The target is a bacterial HicB family protein, possibly a single domain of it, and the binder is a nanobody.

Target sequence: MLVKAEAYYDGKFWCARGIGADFFTQGRTLDELLRNAKEAAGLHFAGSRPRGKALTLLLLSETEVPRGKTAAG

Starting binder: EVQLLESGGGEVQPGGSLRLSCAASGFTISDYAMSWYRQAPGKQREWVSTITYRGRPFYAESVKGRFTISRDNAKNTLYLQMSSLRAEDTAVYYCAAYGYEDDSSPPKYYWGQGTLVTVKP

The predicted pose of the binder on its target:
Amino acid sequence: MLVKAEAYYDGKFWCARGIGADFFTQGRTLDELLRNAKEAAGLHFAGSRPRGKALTLLLLSETEVPRGKTAAG
Amino acid sequence: EVQLLESGGGEVQPGGSLRLSCAASGFTISDYAMSWYRQAPGKQREWVSTITYRGRPFYAESVKGRFTISRDNAKNTLYLQMSSLRAEDTAVYYCAAYGYEDDSSPPKYYWGQGTLVTVKP
Repeated sequence: MLVKAEAYYDGKFWCARGIGADFFTQGRTLDELLRNAKEAAGLHFAGSRPRGKALTLLLLSETEVPRGKTAAG
Repeated sequence: EVQLLESGGGEVQPGGSLRLSCAASGFTISDYAMSWYRQAPGKQREWVSTITYRGRPFYAESVKGRFTISRDNAKNTLYLQMSSLRAEDTAVYYCAAYGYEDDSSPPKYYWGQGTLVTVKP
């Protein structure tokens, strides 16, 4: 089952909200956000998840690509 | 210590309005993402709305266009303006803060005790 969420950085936390599903979560880092978003999605669909079906999270984030800066920045 | 105290709940007719408040103490709400959740009898607690650290609001689809989250940083208070209320909105509404005590601690939710909103048939 595919679950989608939109992610963005708000200046202090990474935030994620479900697309087509009503959940919201946060993390200090993108890795924390991904872990928390998996948990939030799992809890949201706990009663409706088909038996034996994996829950797949698609996390979408729009990020500007800087001009003339290193990718490490 | 962190405390969140909700108020403003009560009984209202369908189509009516209420404004919920959440007075925070022991921390500064502008340092956190602040949220409203609700729980109807026999159901799981569900996310309603969040205002982020920078003040951007987000809403569950079921309340979008009817509820408005806001905060007053000077009063250290979070608000939920509810309008066009429906029977399905009947629930205990909880204020929540999400944040870290320090850089080495895992993130934690802080919860209030809740305020009951009843939309009469």

The site spans target strands bearing Glu6, Tyr8, Cys15, Arg17, Phe24 and Gln26, loops bearing Asp10 to Phe13, Asp22, Phe23 and Arg28, and helical residues including Glu32 and Asn36. Numbering is sequential along each chain, rather than by an antibody scheme. All structures and binding effects here are computed, not measured.

## Trial 1: Asp103 to methionine

With methionine in place of Asp103, the target is predicted to find the binder an essentially unchanged partner. The salt bridge from this CDR3 position to target Arg28 gives way to a glancing contact, so it appears dispensable. The start remains the running best.

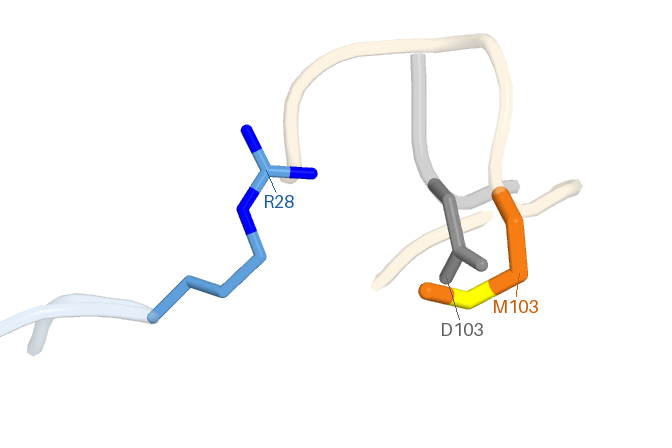
Methionine (orange) in place of Asp103 (gray), with target Arg28 (blue). The close-ups each come from a single predicted structure, whose polar contacts are dashed; only those that persist from model to model count as bonds in the text.

## Trial 2: Phe58 to glutamate

Computed for glutamate in place of Phe58: much tighter binding. In CDR2, phenylalanine lies against target Tyr8, Arg17 and Phe24. Glutamate keeps that packing and adds a hydrogen bond to Tyr8 and a salt bridge to Arg17, which probably drive the gain. Binder Arg56 also engages target Glu6 and Tyr8, while binder Asp103 loses its salt bridge. This becomes the running best.

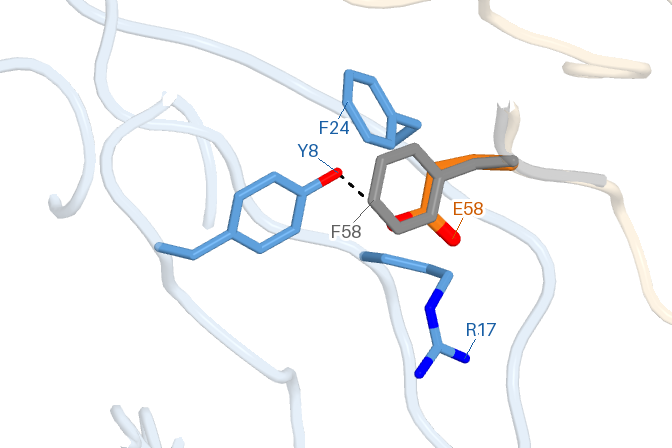
Glutamate in place of Phe58, with target Tyr8, Arg17 and Phe24.

## Trial 3: Tyr53 to asparagine

Asparagine goes in place of Tyr53; the modelled binder binds about as before. This CDR2 residue trades contacts with target Asp10 and Gly11 for packing against Phe13 and a hydrogen bond to Gln26, and binder Asp31 gains a salt bridge to target Lys12. The changes seem to cancel, and the swap is not kept.

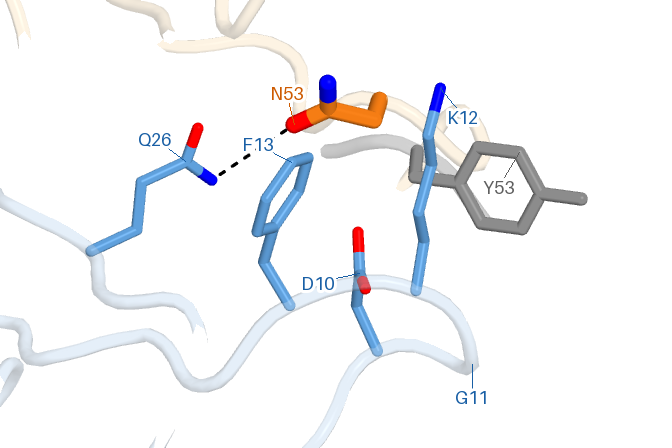
Asparagine in place of Tyr53, with target Asp10 to Phe13 and Gln26.

## Trial 4: Glu58 to tyrosine

My read on the prediction for tyrosine in place of Glu58: probably a large loss in affinity. Tyrosine cannot supply the salt bridge to target Arg17, but no reliable bound arrangement emerges, so its contacts are unknown. Glutamate stays.

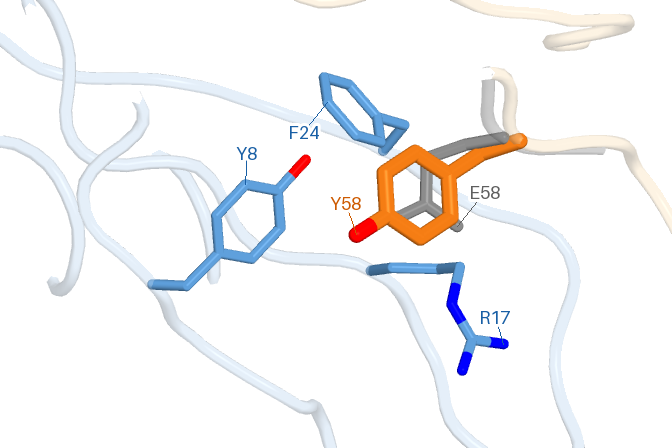
Tyrosine in place of Glu58, with target Tyr8, Arg17 and Phe24.

## Trial 5: Thr52 to tyrosine

If tyrosine is put in place of Thr52, the target is expected to find a far looser partner. The CDR2 threonine rests against target Tyr8 and Asp10. A large ring may not fit there, though the modelled complex is too uncertain to tell. Threonine stays.

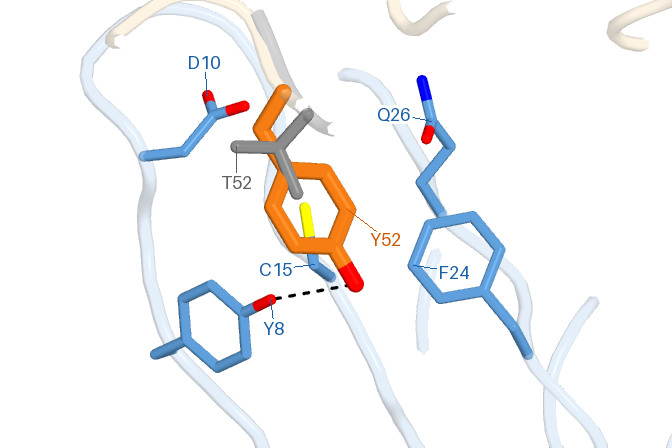
Tyrosine in place of Thr52, with target Tyr8, Asp10, Cys15, Phe24 and Gln26.

## Trial 6: Tyr100 to leucine

Computed for leucine in place of Tyr100: tighter binding. The CDR3 tyrosine contacts target Lys12, Phe13 and Arg28, hydrogen bonding to the last, whereas leucine only grazes Arg28. These contacts do not explain the gain. Leu100 joins Glu58 in the running best.

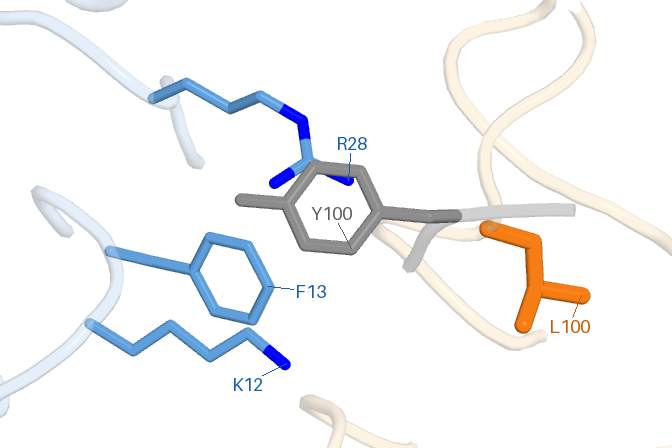
Leucine in place of Tyr100, with target Lys12, Phe13 and Arg28.

## Trial 7: Tyr98 to leucine

Leucine goes in place of Tyr98; the binder is predicted to bind much as before. This CDR3 position lets go of target Phe13 and Gly27 but holds Gln26, adding a backbone hydrogen bond. Binder Tyr32 now meets target Phe13, perhaps compensating. The running best is unchanged.

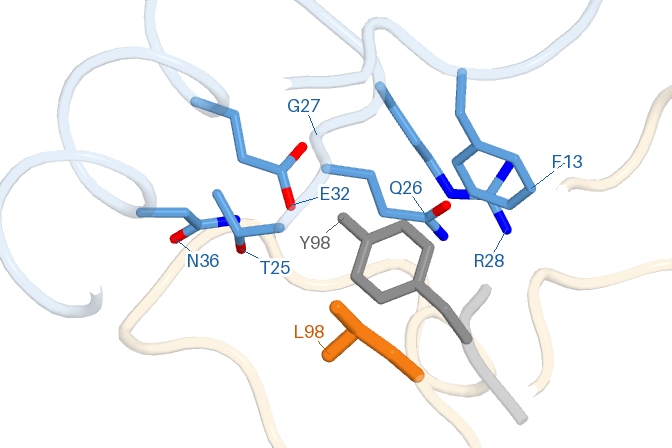
Leucine in place of Tyr98, with target residues including Phe13, Gln26 and Gly27.

## Trial 8: Glu58 to aspartate

For aspartate in place of Glu58, I read the prediction as a probable loss in affinity. The hydrogen bond to target Tyr8 and salt bridge to Arg17 survive, but packing against Tyr8 and Phe24 goes. Aspartate is one methylene shorter, suggesting that reach matters alongside charge. Glutamate stays.

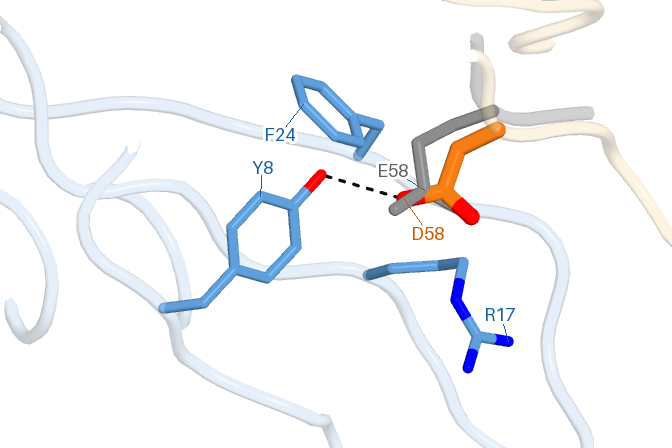
Aspartate in place of Glu58, with target Tyr8, Arg17 and Phe24.

## Trial 9: Glu101 to aspartate

With aspartate in place of Glu101, the target is expected to find much the same partner. Either acid merely brushes target Arg28, so length seems unimportant at this CDR3 position. The swap is set aside.

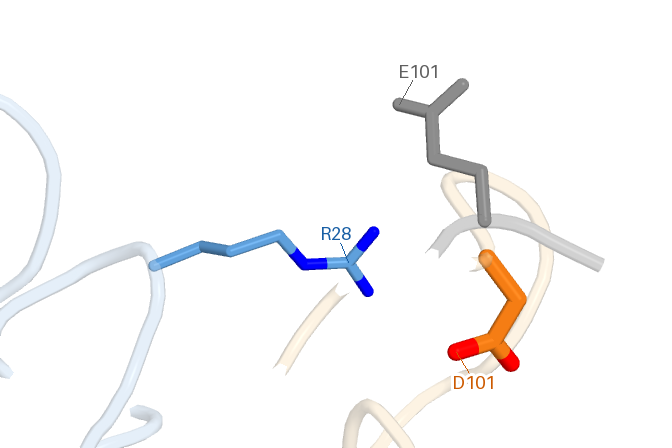
Aspartate in place of Glu101, with target Arg28.

## Trial 10: Glu58 to tyrosine, with Leu100

Computed for tyrosine in place of Glu58, now in the Leu100 design: much weaker binding. The ring lies against target Tyr8 and Arg17 without glutamate's hydrogen bond, salt bridge or Phe24 contact. Binder Arg56 also releases target Glu6 and Tyr8, which probably compounds the loss. Glutamate stays.

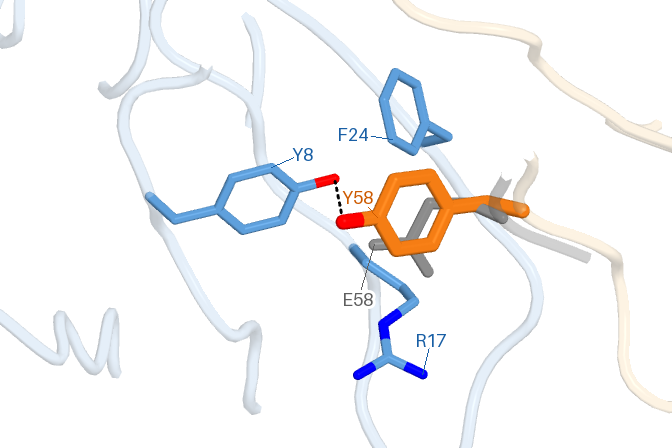
Tyrosine in place of Glu58, with target Tyr8, Arg17 and Phe24.

## Trial 11: Glu58 to phenylalanine

Phenylalanine returns in place of Glu58; the modelled binder binds far less readily. The ring touches target Tyr8 and Phe24, but the polar bonds to Tyr8 and Arg17 vanish, and binder Arg56 again disengages. Aromatic packing appears a poor substitute for that network. The running best stands.

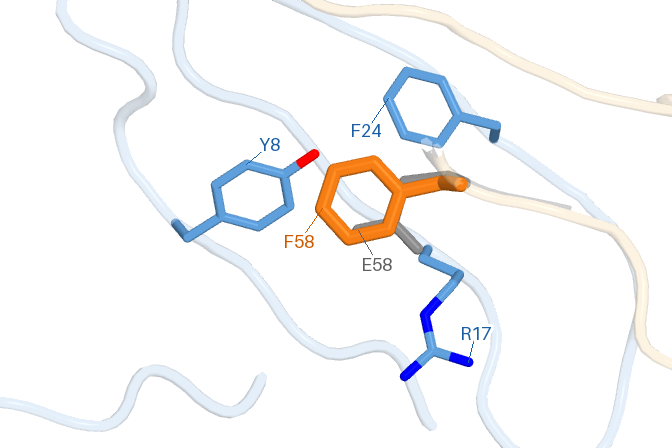
Phenylalanine in place of Glu58, with target Tyr8, Arg17 and Phe24.

## Trial 12: Thr52 to lysine

My read on lysine in place of Thr52: a probable loss in predicted affinity. Lysine keeps contact with target Tyr8 and Asp10, hydrogen bonds to Tyr8 and reaches Cys15 and Phe24. However, binder Arg54 loses its packing against target Asp10, and binder Arg56 leaves target Glu6 and Tyr8. A long cation may displace these neighboring arginines. Threonine stays.

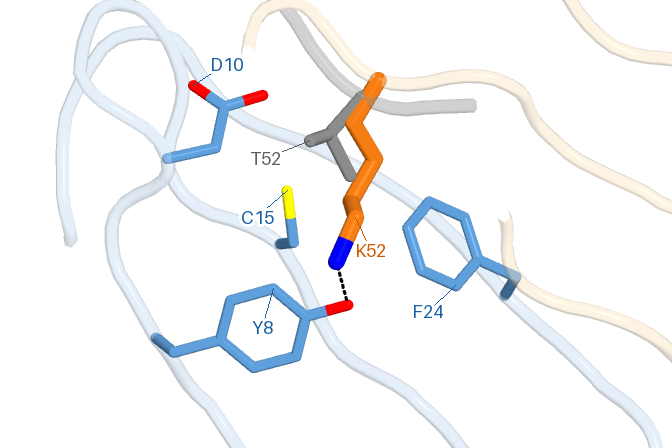
Lysine in place of Thr52, with target Tyr8, Asp10, Cys15 and Phe24.

## Trial 13: Thr50 to valine

If valine is put in place of Thr50, the target is predicted to find a looser partner. Both side chains meet target Phe24 from CDR2, but binder Glu58 loses its packing against target Tyr8, and binder Tyr109 its hydrogen bond to target Gln26. Valine is similar in shape, so threonine's hydroxyl may matter indirectly. The swap is dropped.

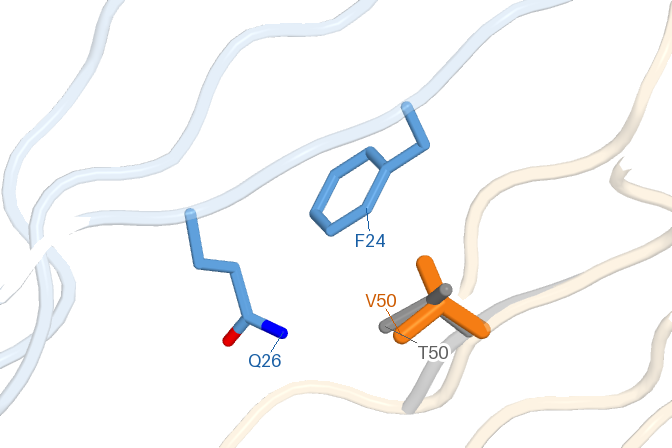
Valine in place of Thr50, with target Phe24 and Gln26.

## Trial 14: Thr50 to asparagine

Computed for asparagine in place of Thr50: weaker binding. Contact with target Phe24 persists, and binder Tyr59 and Glu61 gain polar bonds to target Arg17, leaving the loss unexplained. The position may need threonine's shape and polarity together. Threonine stays.

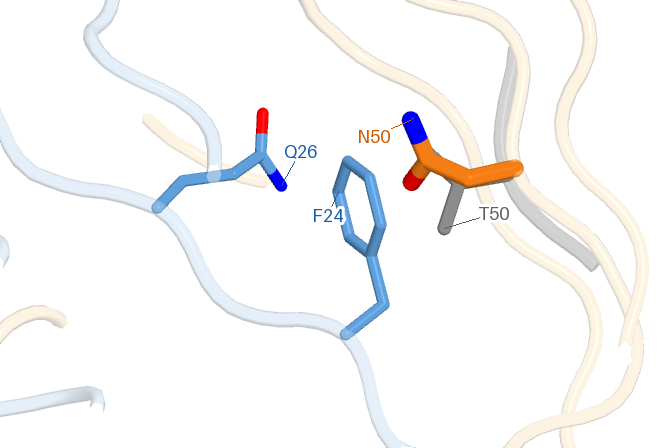
Asparagine in place of Thr50, with target Phe24 and Gln26.

## Trial 15: Ala33 to isoleucine

Isoleucine goes in place of Ala33; the binder is now predicted to bind more readily. The CDR1 alanine scarcely reaches target Phe13 and Gln26, while isoleucine settles against both, plausibly filling a gap with nonpolar bulk. Binder Thr52 also gains contact with target Cys15. This becomes the running best.

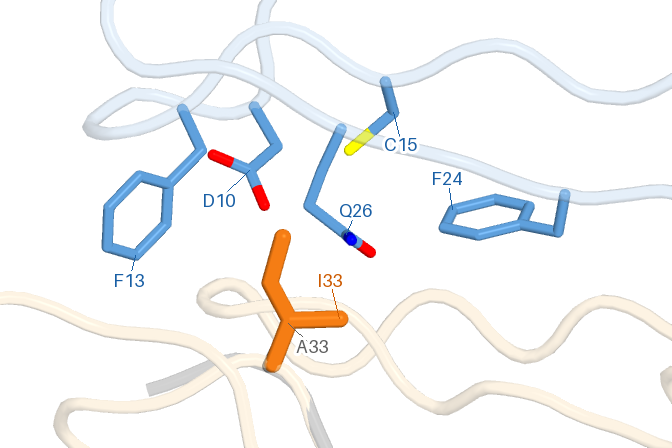
Isoleucine in place of Ala33, with target residues including Phe13, Cys15 and Gln26.

## Trial 16: Leu100 to tryptophan

For tryptophan in place of Leu100, I read the prediction as a probable loss in affinity. In the running best, leucine now sits against target Phe13 and Arg28. Tryptophan keeps both and adds Lys12, so lost packing is no explanation. Since tyrosine also trails leucine, large aromatics may fit poorly here. Leucine stays.

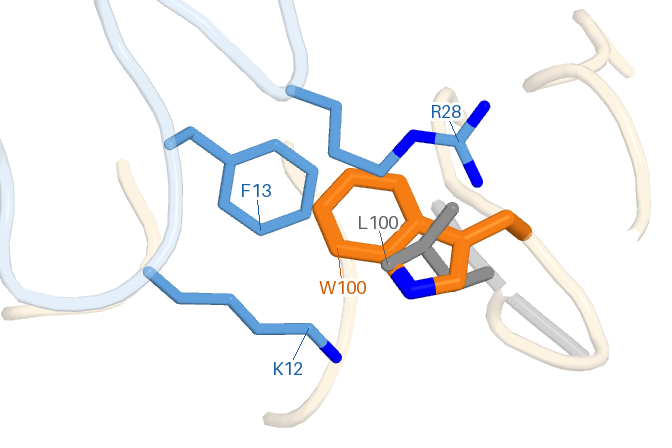
Tryptophan in place of Leu100, with target Lys12, Phe13 and Arg28.

## Trial 17: Glu58 to valine

With valine in place of Glu58, the target is expected to find a looser partner. Valine touches target Arg17 and Phe24 but gives up Tyr8 and the salt bridge. Removing a negative charge near target Glu6 apparently does not repay that cost. Glutamate stays.

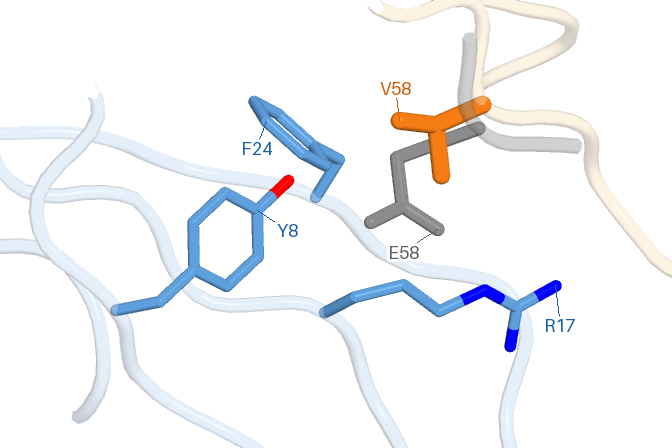
Valine in place of Glu58, with target Tyr8, Arg17 and Phe24.

## What the predictions favor

The overall best, from trial 15, carries Ile33, Glu58 and Leu100 and is predicted to bind far better than the start, with a confidently modelled interface.

Final binder: EVQLLESGGGEVQPGGSLRLSCAASGFTISDYIMSWYRQAPGKQREWVSTITYRGRPEYAESVKGRFTISRDNAKNTLYLQMSSLRAEDTAVYYCAAYGLEDDSSPPKYYWGQGTLVTVKP

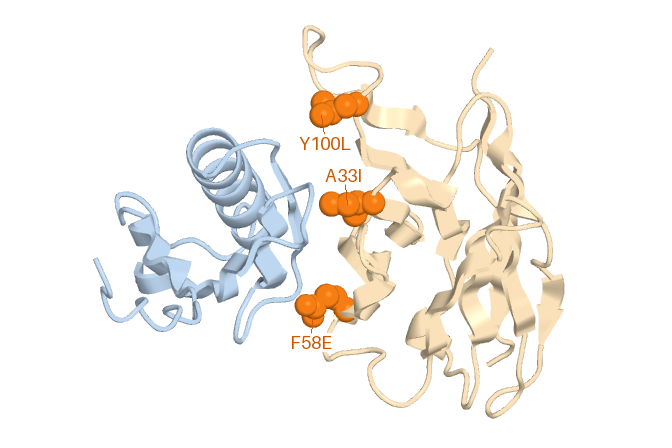
The final complex, with the target pale blue, the binder pale orange and side chains that differ from the start as orange spheres.

The predictions most strongly favor glutamate at binder position 58, which pairs with target Arg17, hydrogen bonds to Tyr8 and reaches Phe24. They also favor aliphatic side chains around target Phe13: isoleucine at binder position 33 and leucine at 100. Threonine is preferred among the residues tried at 50 and 52.

Binder Trp47 and residues 60 to 62 hold the region around target Asp22, while binder Arg54 and Arg56 meet target Asp10 and Glu6, although no swap tests these directly. Binder positions 53, 98, 101 and 103 tolerate the swaps tried. The predictions argue against aromatics at 58 above all, and also against a shorter acid or valine there, long or bulky side chains at 52, and large rings at 100.